Client: The target is a bacterial type II toxin-antitoxin system RelE/ParE family toxin: MPIEIVAKGPVRTIAFAECRSGKPAKDFLEGLDPAQERKLRALFKITANHGESGNEQKFKKERGKIWAFKRDQMRVACFRQGNTFFLTHGFLKKEDRWPTAELDRADRIMQEHLASQH

The starting minibinder is: DDDDDEGLPPATRRRRRRRRYTRYFNYYYRQYLLAVAAGTGPEAIDAALAYYDIAMFFYEELLALA

Folding the sequences together gives this model.
């Protein structure tokens, strides 16, 4: 499967990770209302053009190789290869800290993506 | 941009970031206004909203720096 680009700029590329169930981050974005989706896509475009934010309310390392884009209650997990962030999945935050299950899900999607690239 | 500020005092780094983000806000907000003025169709509205969302991101960053 060709890599599906979410945003491409001079600093970073944002793309969907692919796992056995498809592209869970894409499914998440498509399930949001239009205003929420536009806010996240703007954050991805800003990251592509200007680099990731140093503001932990927008972008933060969560565990191991897993980082998160953050906007309002929306969280989109990702991992980096080279200058590309691969989005693993998204969810709506309900508590102050991430559920362990969401971190485990991000790791699984990352591993499936990396395995499929060989 | 942020890498160029490495080694500067914290207050100086914050002032330079504020100036940089102000330039980005002004640029993207101007693009929003131009897009609104230029078009009336759905594609023009989508372009304007994209610029607006990027401008608002930098506006929020400026508020966080205040």
């Amino acid at each position: 499967m060709p890599i599906e680009i979410v945003a491409k700029g001079p600093v970073r590329t944002i793309a969907f990770a692919e796992c056995r169930s498809g592209k869970p981050a894409k499914d998440f974005l498509e399930g949001l209302d239009p205003a929420q989706e536009r806010k996240l896509r703007a954050l991805f475009k800003i990251t592509a053009n200007h680099g990731e934010s140093g503001n932990e309310q927008k972008f933060k390392k969560e565990r191991g190789k897993i980082w998160a884009f953050k906007r309002d209650q929306m969280r989109v997990a990702c991992f980096r290869q080279g200058n590309t962030f691969f989005l693993t999945h998204g969810f709506l935050k309900k508590e102050d800290r991430w559920p362990t299950a969401e971190l485990d899900r991000a790791d699984r999607i990352m591993q499936e993506h990396l395995a499929s690239q060989h | 941009d942020d890498d160029d500020d490495e080694g500067l005092p914290p207050a100086t780094r914050r002032r330079r970031r504020r100036r940089r983000y102000t330039r980005y806000f002004n640029y993207y907000y101007r693009q929003y206004l131009l897009a609104v003025a230029a078009g009336t169709g759905p594609e023009a509205i989508d372009a304007a909203l994209a610029y607006y969302d990027i401008a608002m991101f930098f506006y929020e960053e400026l508020l966080a720096l205040a």

Consultant: Every structure and binding effect we discuss is computed, not measured.

Client: How would predicted binding shift if the binder took on Tyr24Leu/Glu61Gln, in its first and second helices?

Consultant: The starting design has no reliable pose, so neither old residue has known partners. Binding is predicted to weaken. The variant has no reliable pose either, and the mutations cannot be judged separately. The start remains our reference, the best design so far.

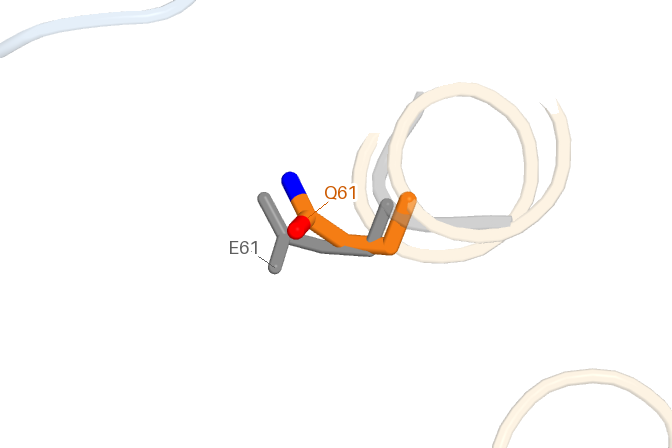
Glu61Gln with the reference overlaid on the variant's pose, old side chain gray and new orange; target residues, blue in these close-ups, are too distant to appear. These views use one predicted model apiece and draw its polar contacts as dashes; the description keeps to bonds found in a majority of the models.

Client: Is the Glu61Lys variant predicted to bind less well than the reference?

Consultant: Glu61's partners are unknown. Yes, it is predicted to bind less well. Its placement stays uncertain, so no contact explains the cost of reversing this charge.

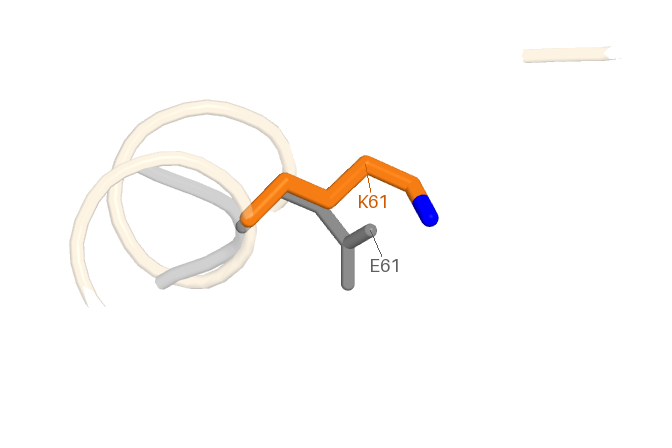
Glu61Lys with the reference overlaid on the variant's pose and no target residue near enough to draw.

Client: Is Phe58Leu, in the second helix, expected to increase affinity?

Consultant: Phe58 has no established contacts. No, no change is expected. Leucine keeps the position hydrophobic, and the pose remains unresolved.

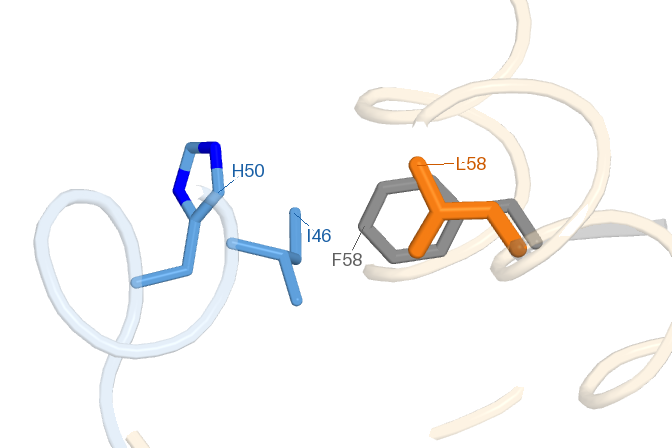
Phe58Leu with target Ile46 and His50.

Client: What would Leu49Ile/Phe58Lys do to predicted binding?

Consultant: Neither second-helix residue can be assigned a partner yet. Modelled binding weakens, again without a dependable pose. Isoleucine favors helices less than leucine, and lysine puts charge in place of a hydrophobic ring, so either could be responsible.

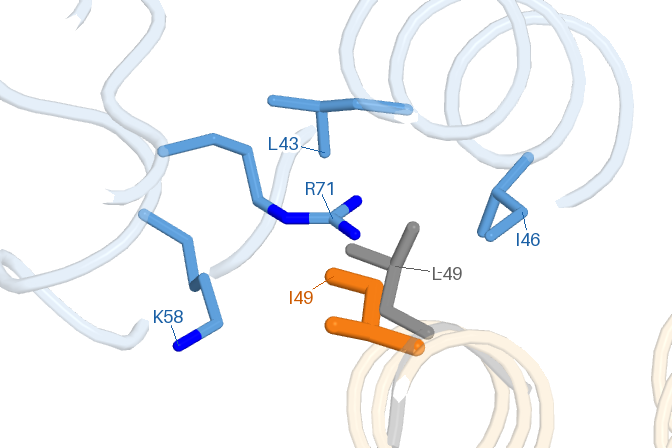
Leu49Ile with the reference overlaid on the variant's pose, showing target Leu43, Ile46, Lys58 and Arg71.

Client: Is Phe58Met expected to bind less well than the reference?

Consultant: We still cannot say what Phe58 touches. Yes, weaker binding is predicted. Since leucine is tolerated, being hydrophobic may not be enough here, but there is no trustworthy pose to show why.

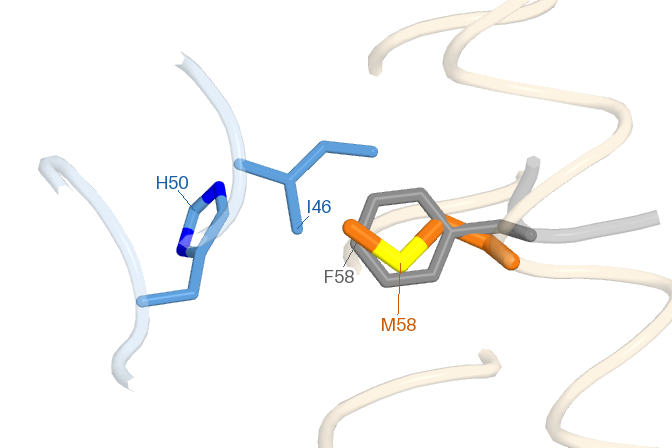
Phe58Met with target Ile46 and His50.

Client: Is Ile54Ala, in the second helix, predicted to raise affinity?

Consultant: Ile54's contacts are likewise undefined. No, affinity is expected to stay about the same. With neither design settled on the target, that says little about the side chain's value in a formed interface.

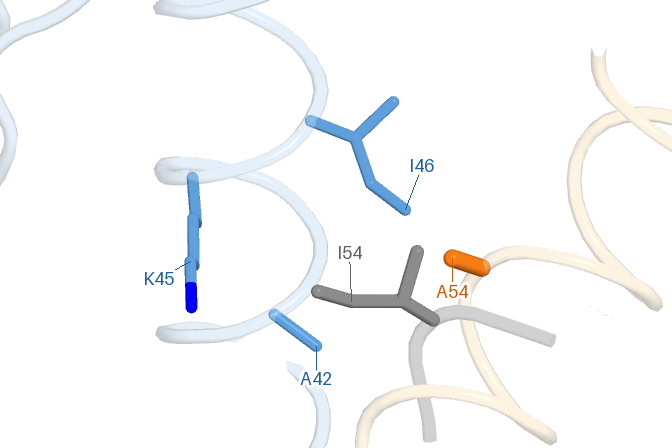
Ile54Ala with target Ala42, Lys45 and Ile46.

Client: How would computed binding shift with Tyr24His?

Consultant: Tyr24 has no identifiable partner. Binding is not expected to shift. Exchanging one polar ring for another leaves the placement uncertain, and the start is still the reference.

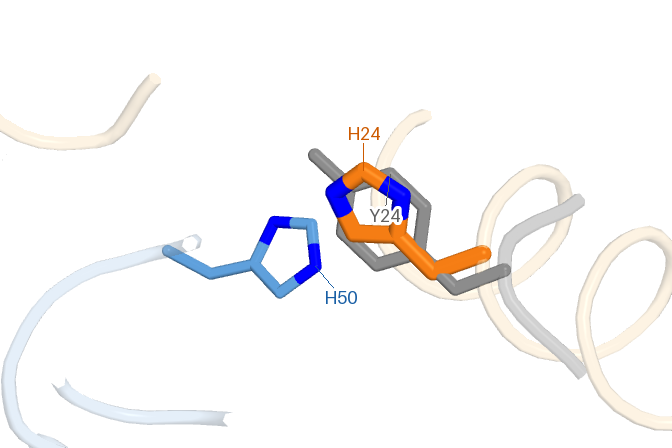
Tyr24His with target His50.

Client: Is Asp2Glu/Phe57Asp predicted to bind less well than the reference?

Consultant: Asp2 is in the N-terminal loop and Phe57 in the second helix, both without known contacts. No, it is predicted to bind far better, and it becomes the reference.

A credible pose now appears. Glu2 hydrogen-bonds to the backbone of target Gly54, while Asp57 rests against target Ile46 and forms a salt bridge with target Lys58. An acid plausibly suits that basic neighbor better than phenylalanine does, though the gain belongs to the pair of mutations.

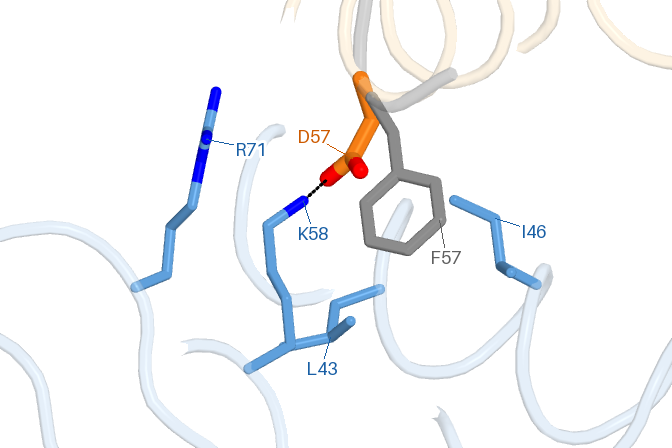
Phe57Asp with target Leu43, Ile46, Lys58 and Arg71.

Client: Is Asp53Ala expected to increase affinity?

Consultant: Asp53, in the second helix, makes a salt bridge with target Arg38. Yes, a large increase is expected, and we carry the mutation forward.

Ala53 packs against Arg38 instead, and the binder's Glu2 loses its hydrogen bond to target Gly54. Arginine has a nonpolar stem as well as a charged tip. A small, helix-favoring alanine may fit beside that stem without the cost of stripping water from an aspartate. A salt bridge is not automatically the best use of a position.

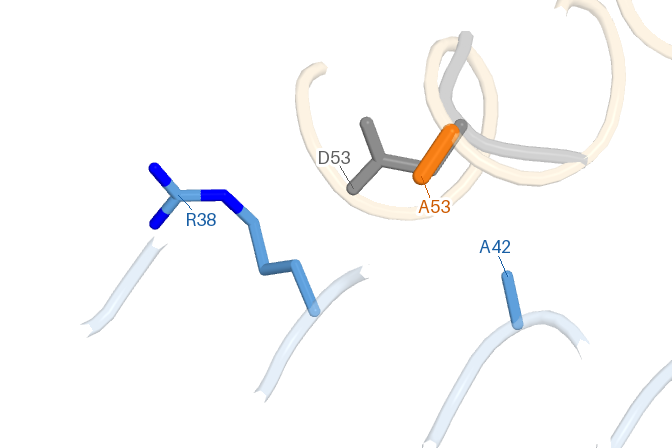
Asp53Ala with target Arg38 and Ala42.

Client: How would modelled binding respond to Ala50Ser?

Consultant: Ala50, in the same helix, has no lasting contact with the target. Binding is predicted to stay much the same. Ser50 hydrogen-bonds to target Lys45, but that bond may only replace ones to water. The reference keeps alanine.

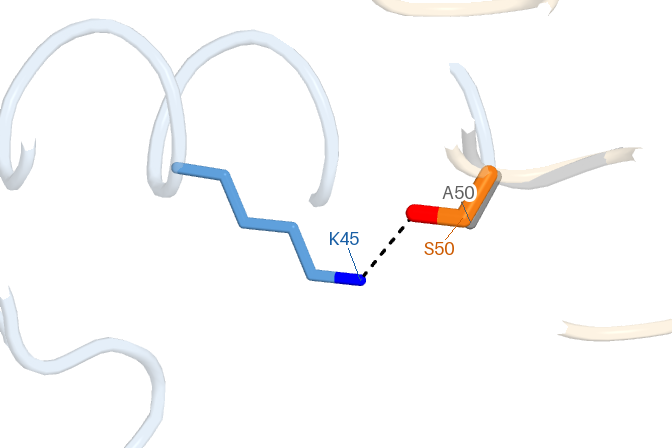
Ala50Ser with target Lys45.

Client: Is Tyr28Met/Glu61Gln expected to bind less well than the reference?

Consultant: Tyr28, in the first helix, hydrogen-bonds to target Asn49 and His50 and lies against that histidine. Glu61 hydrogen-bonds to target Asn55 and pairs with target Lys58. Yes, it is predicted to bind far less well.

The pose becomes unreliable. Methionine lacks tyrosine's ring and hydroxyl, and glutamine lacks the charge for a salt bridge. Either loss could matter, and this variant cannot separate them.

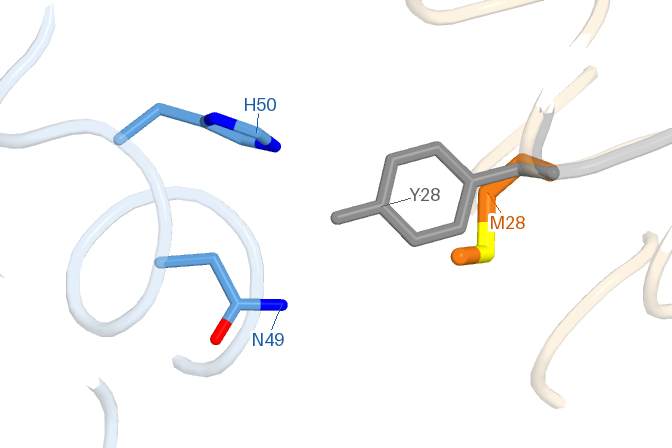
Tyr28Met with the variant overlaid on the reference's pose, showing target Asn49 and His50.

Client: Is Ala50Leu expected to improve affinity?

Consultant: Ala50 still makes no steady contact. Yes, an increase is expected, and this is the new reference. Leu50 reaches Arg41 and Ala42 on the target's helix. It probably buries nonpolar surface on the arginine stem and the alanine that the shorter alanine and serine side chains cannot cover.

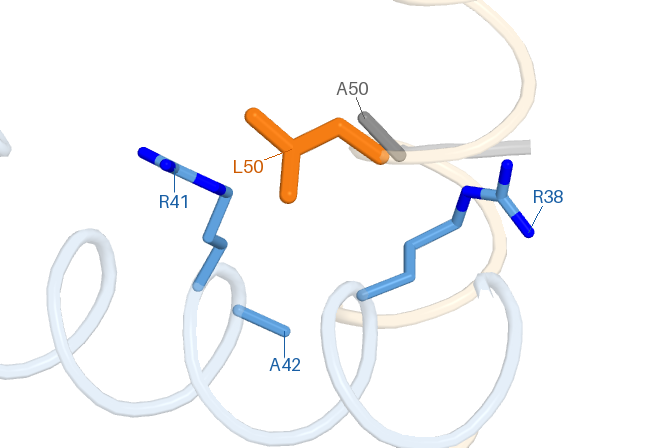
Ala50Leu with target Arg38, Arg41 and Ala42.

Client: How would predicted binding shift with Ala53Met?

Consultant: Ala53 sits against target Arg38. Binding is expected to weaken sharply, so alanine stays.

Met53 touches target Arg38, Lys39 and Ala42. Elsewhere, the binder's Asp46 gains a salt bridge to target Arg38, and its Phe58 meets target His50. However, the binder loses Glu60's salt bridge to target Arg71 and Glu61's hydrogen bond to target Asn55. The extra bulk may tilt the helix and disturb its acidic end. Alanine's advantage over both aspartate and methionine suggests a tight spot.

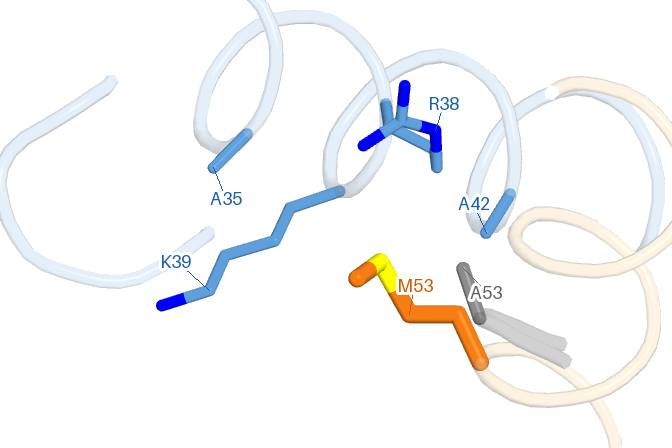
Ala53Met with target Ala35, Arg38, Lys39 and Ala42.

Client: Is Ala64Arg predicted to bind less well than the reference?

Consultant: Ala64, near the end of the second helix, has no stable partner. No, it is predicted to bind about as well. Arg64 only grazes target Asn55, and the binder's Glu61 adds packing against target Lys58. The position seems too peripheral to matter much, and the mutation is not kept.

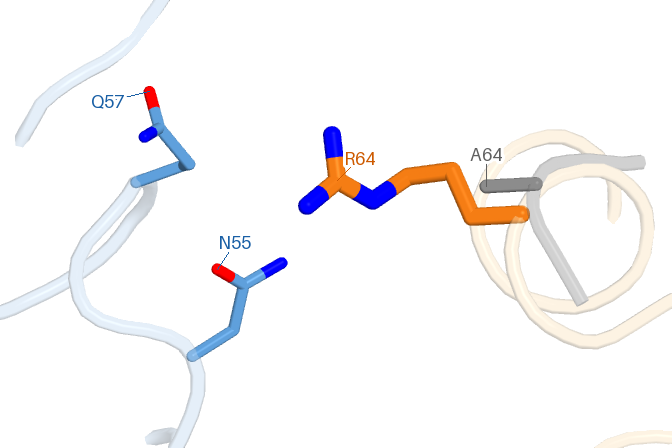
Ala64Arg with target Asn55 and Gln57.

Client: Is Asp46Glu expected to increase affinity?

Consultant: The binder's Asp46, early in the second helix, makes no persistent contact. No, no change is expected. The longer Glu46 forms a salt bridge with target Arg38, but competition from water and the cost of fixing flexible side chains may cancel the benefit. The reference stands.

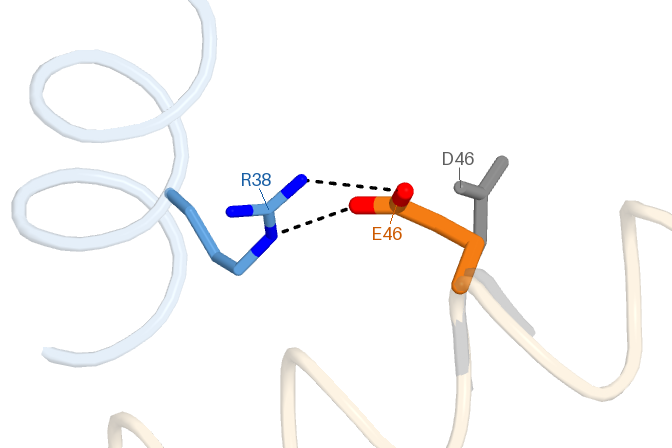
Asp46Glu with target Arg38.

Client: What would Leu50Ser/Ala64Arg do to computed binding?

Consultant: Leu50 packs against target Arg41 and Ala42, while Ala64 has no steady partner. Binding is predicted to weaken.

Ser50 hydrogen-bonds to target Lys45, Arg64 brushes target Asn55, and the binder's Glu61 again packs against target Lys58. Because Ala64Arg alone is neutral, losing leucine is the likely cause. That fits the earlier pattern at position 50, where serine matches alanine and leucine beats it.

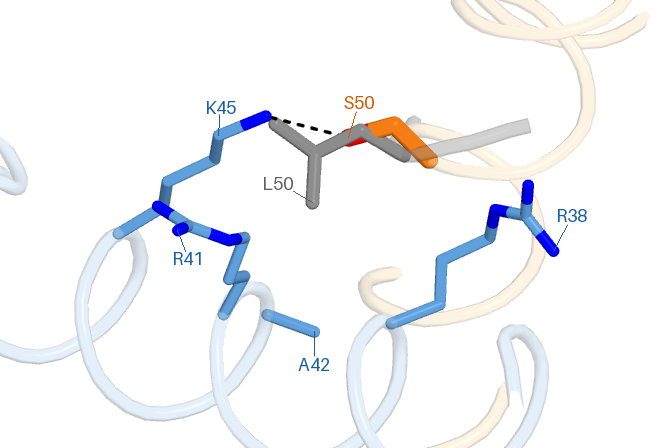
Leu50Ser with target Arg38, Arg41, Ala42 and Lys45.

Client: Is Ile54Asn expected to bind less well than the reference?

Consultant: Ile54 nestles against target Ala42, Lys45 and Ile46. Yes, far weaker binding is predicted, and the pose is no longer dependable. A polar amide probably suits this largely nonpolar patch poorly, and asparagine is a weak helix former. Ile54Ala is neutral in the starting design, but alanine is nonpolar, and that design has no settled interface to lose.

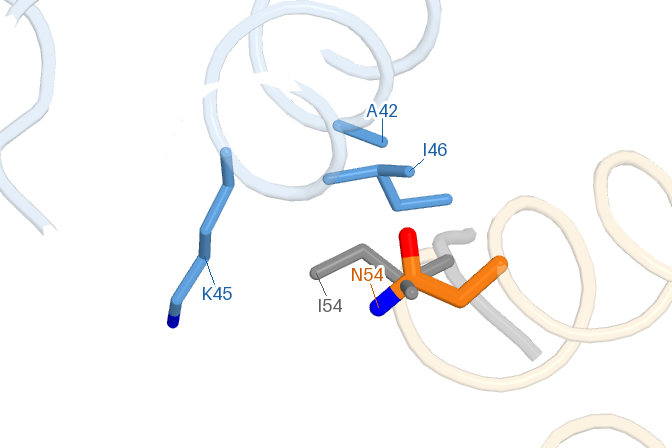
Ile54Asn with target Ala42, Lys45 and Ile46.

Client: Is Tyr59Arg expected to raise affinity?

Consultant: Tyr59, in the second helix, has no regular contact with the target. No, affinity is expected to hold about level. Arg59 finds no steady partner either, so the position probably faces away from the interface. The mutation is not kept.

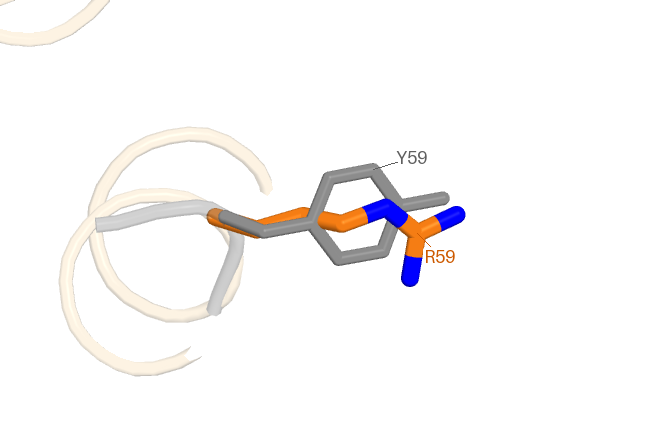
Tyr59Arg, with no target residue near enough to draw.

Client: Which design comes out best overall?

Consultant: The one carrying Asp2Glu/Ala50Leu/Asp53Ala/Phe57Asp. It is predicted to bind far better than the start, with a confidently modelled interface. Its sequence is: DEDDDEGLPPATRRRRRRRRYTRYFNYYYRQYLLAVAAGTGPEAIDAALLYYAIAMDFYEELLALA

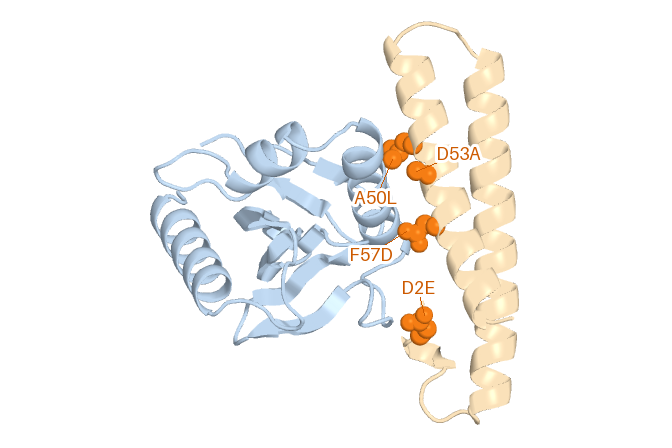
The whole final complex, with the target pale blue, the binder pale orange and side chains that differ from the start as orange spheres.

Client: What does this target want from a binder?

Consultant: The predictions favor a helix with a nonpolar stretch followed by an acidic one. In the nonpolar stretch, the binder's Leu49 and Ala53 lie against target Arg38, Leu50 against target Arg41 and Ala42, and Ile54 against target Ala42, Lys45 and Ile46. The binder's Phe58 also covers target Ile46. The clearest preferences are a larger hydrophobic side chain at 50, a small one at 53 and a nonpolar one at 54.

In the acidic stretch, the binder's Asp57 rests on target Ile46 and pairs with target Lys58 and Arg71. Glu60 also pairs with that arginine, and Glu61 engages target Lys58 and Asn55. From the first helix, Tyr24 and Tyr28 pack against target His50, with Tyr28 hydrogen-bonding to it and to target Asn49. These acids and tyrosines look worth keeping, though their individual contributions are not isolated in the settled pose.

The predictions argue against aspartate or methionine at binder position 53, asparagine at 54, lysine at 61, and giving up Tyr28 and Glu61 together. The substitutions tried at 46, 59 and 64 offer little. Around the target's Arg38, Arg41 and Lys45, well-fitted nonpolar packing is favored over extra polar bonds, while negative charge appears best placed opposite its Lys58 and Arg71.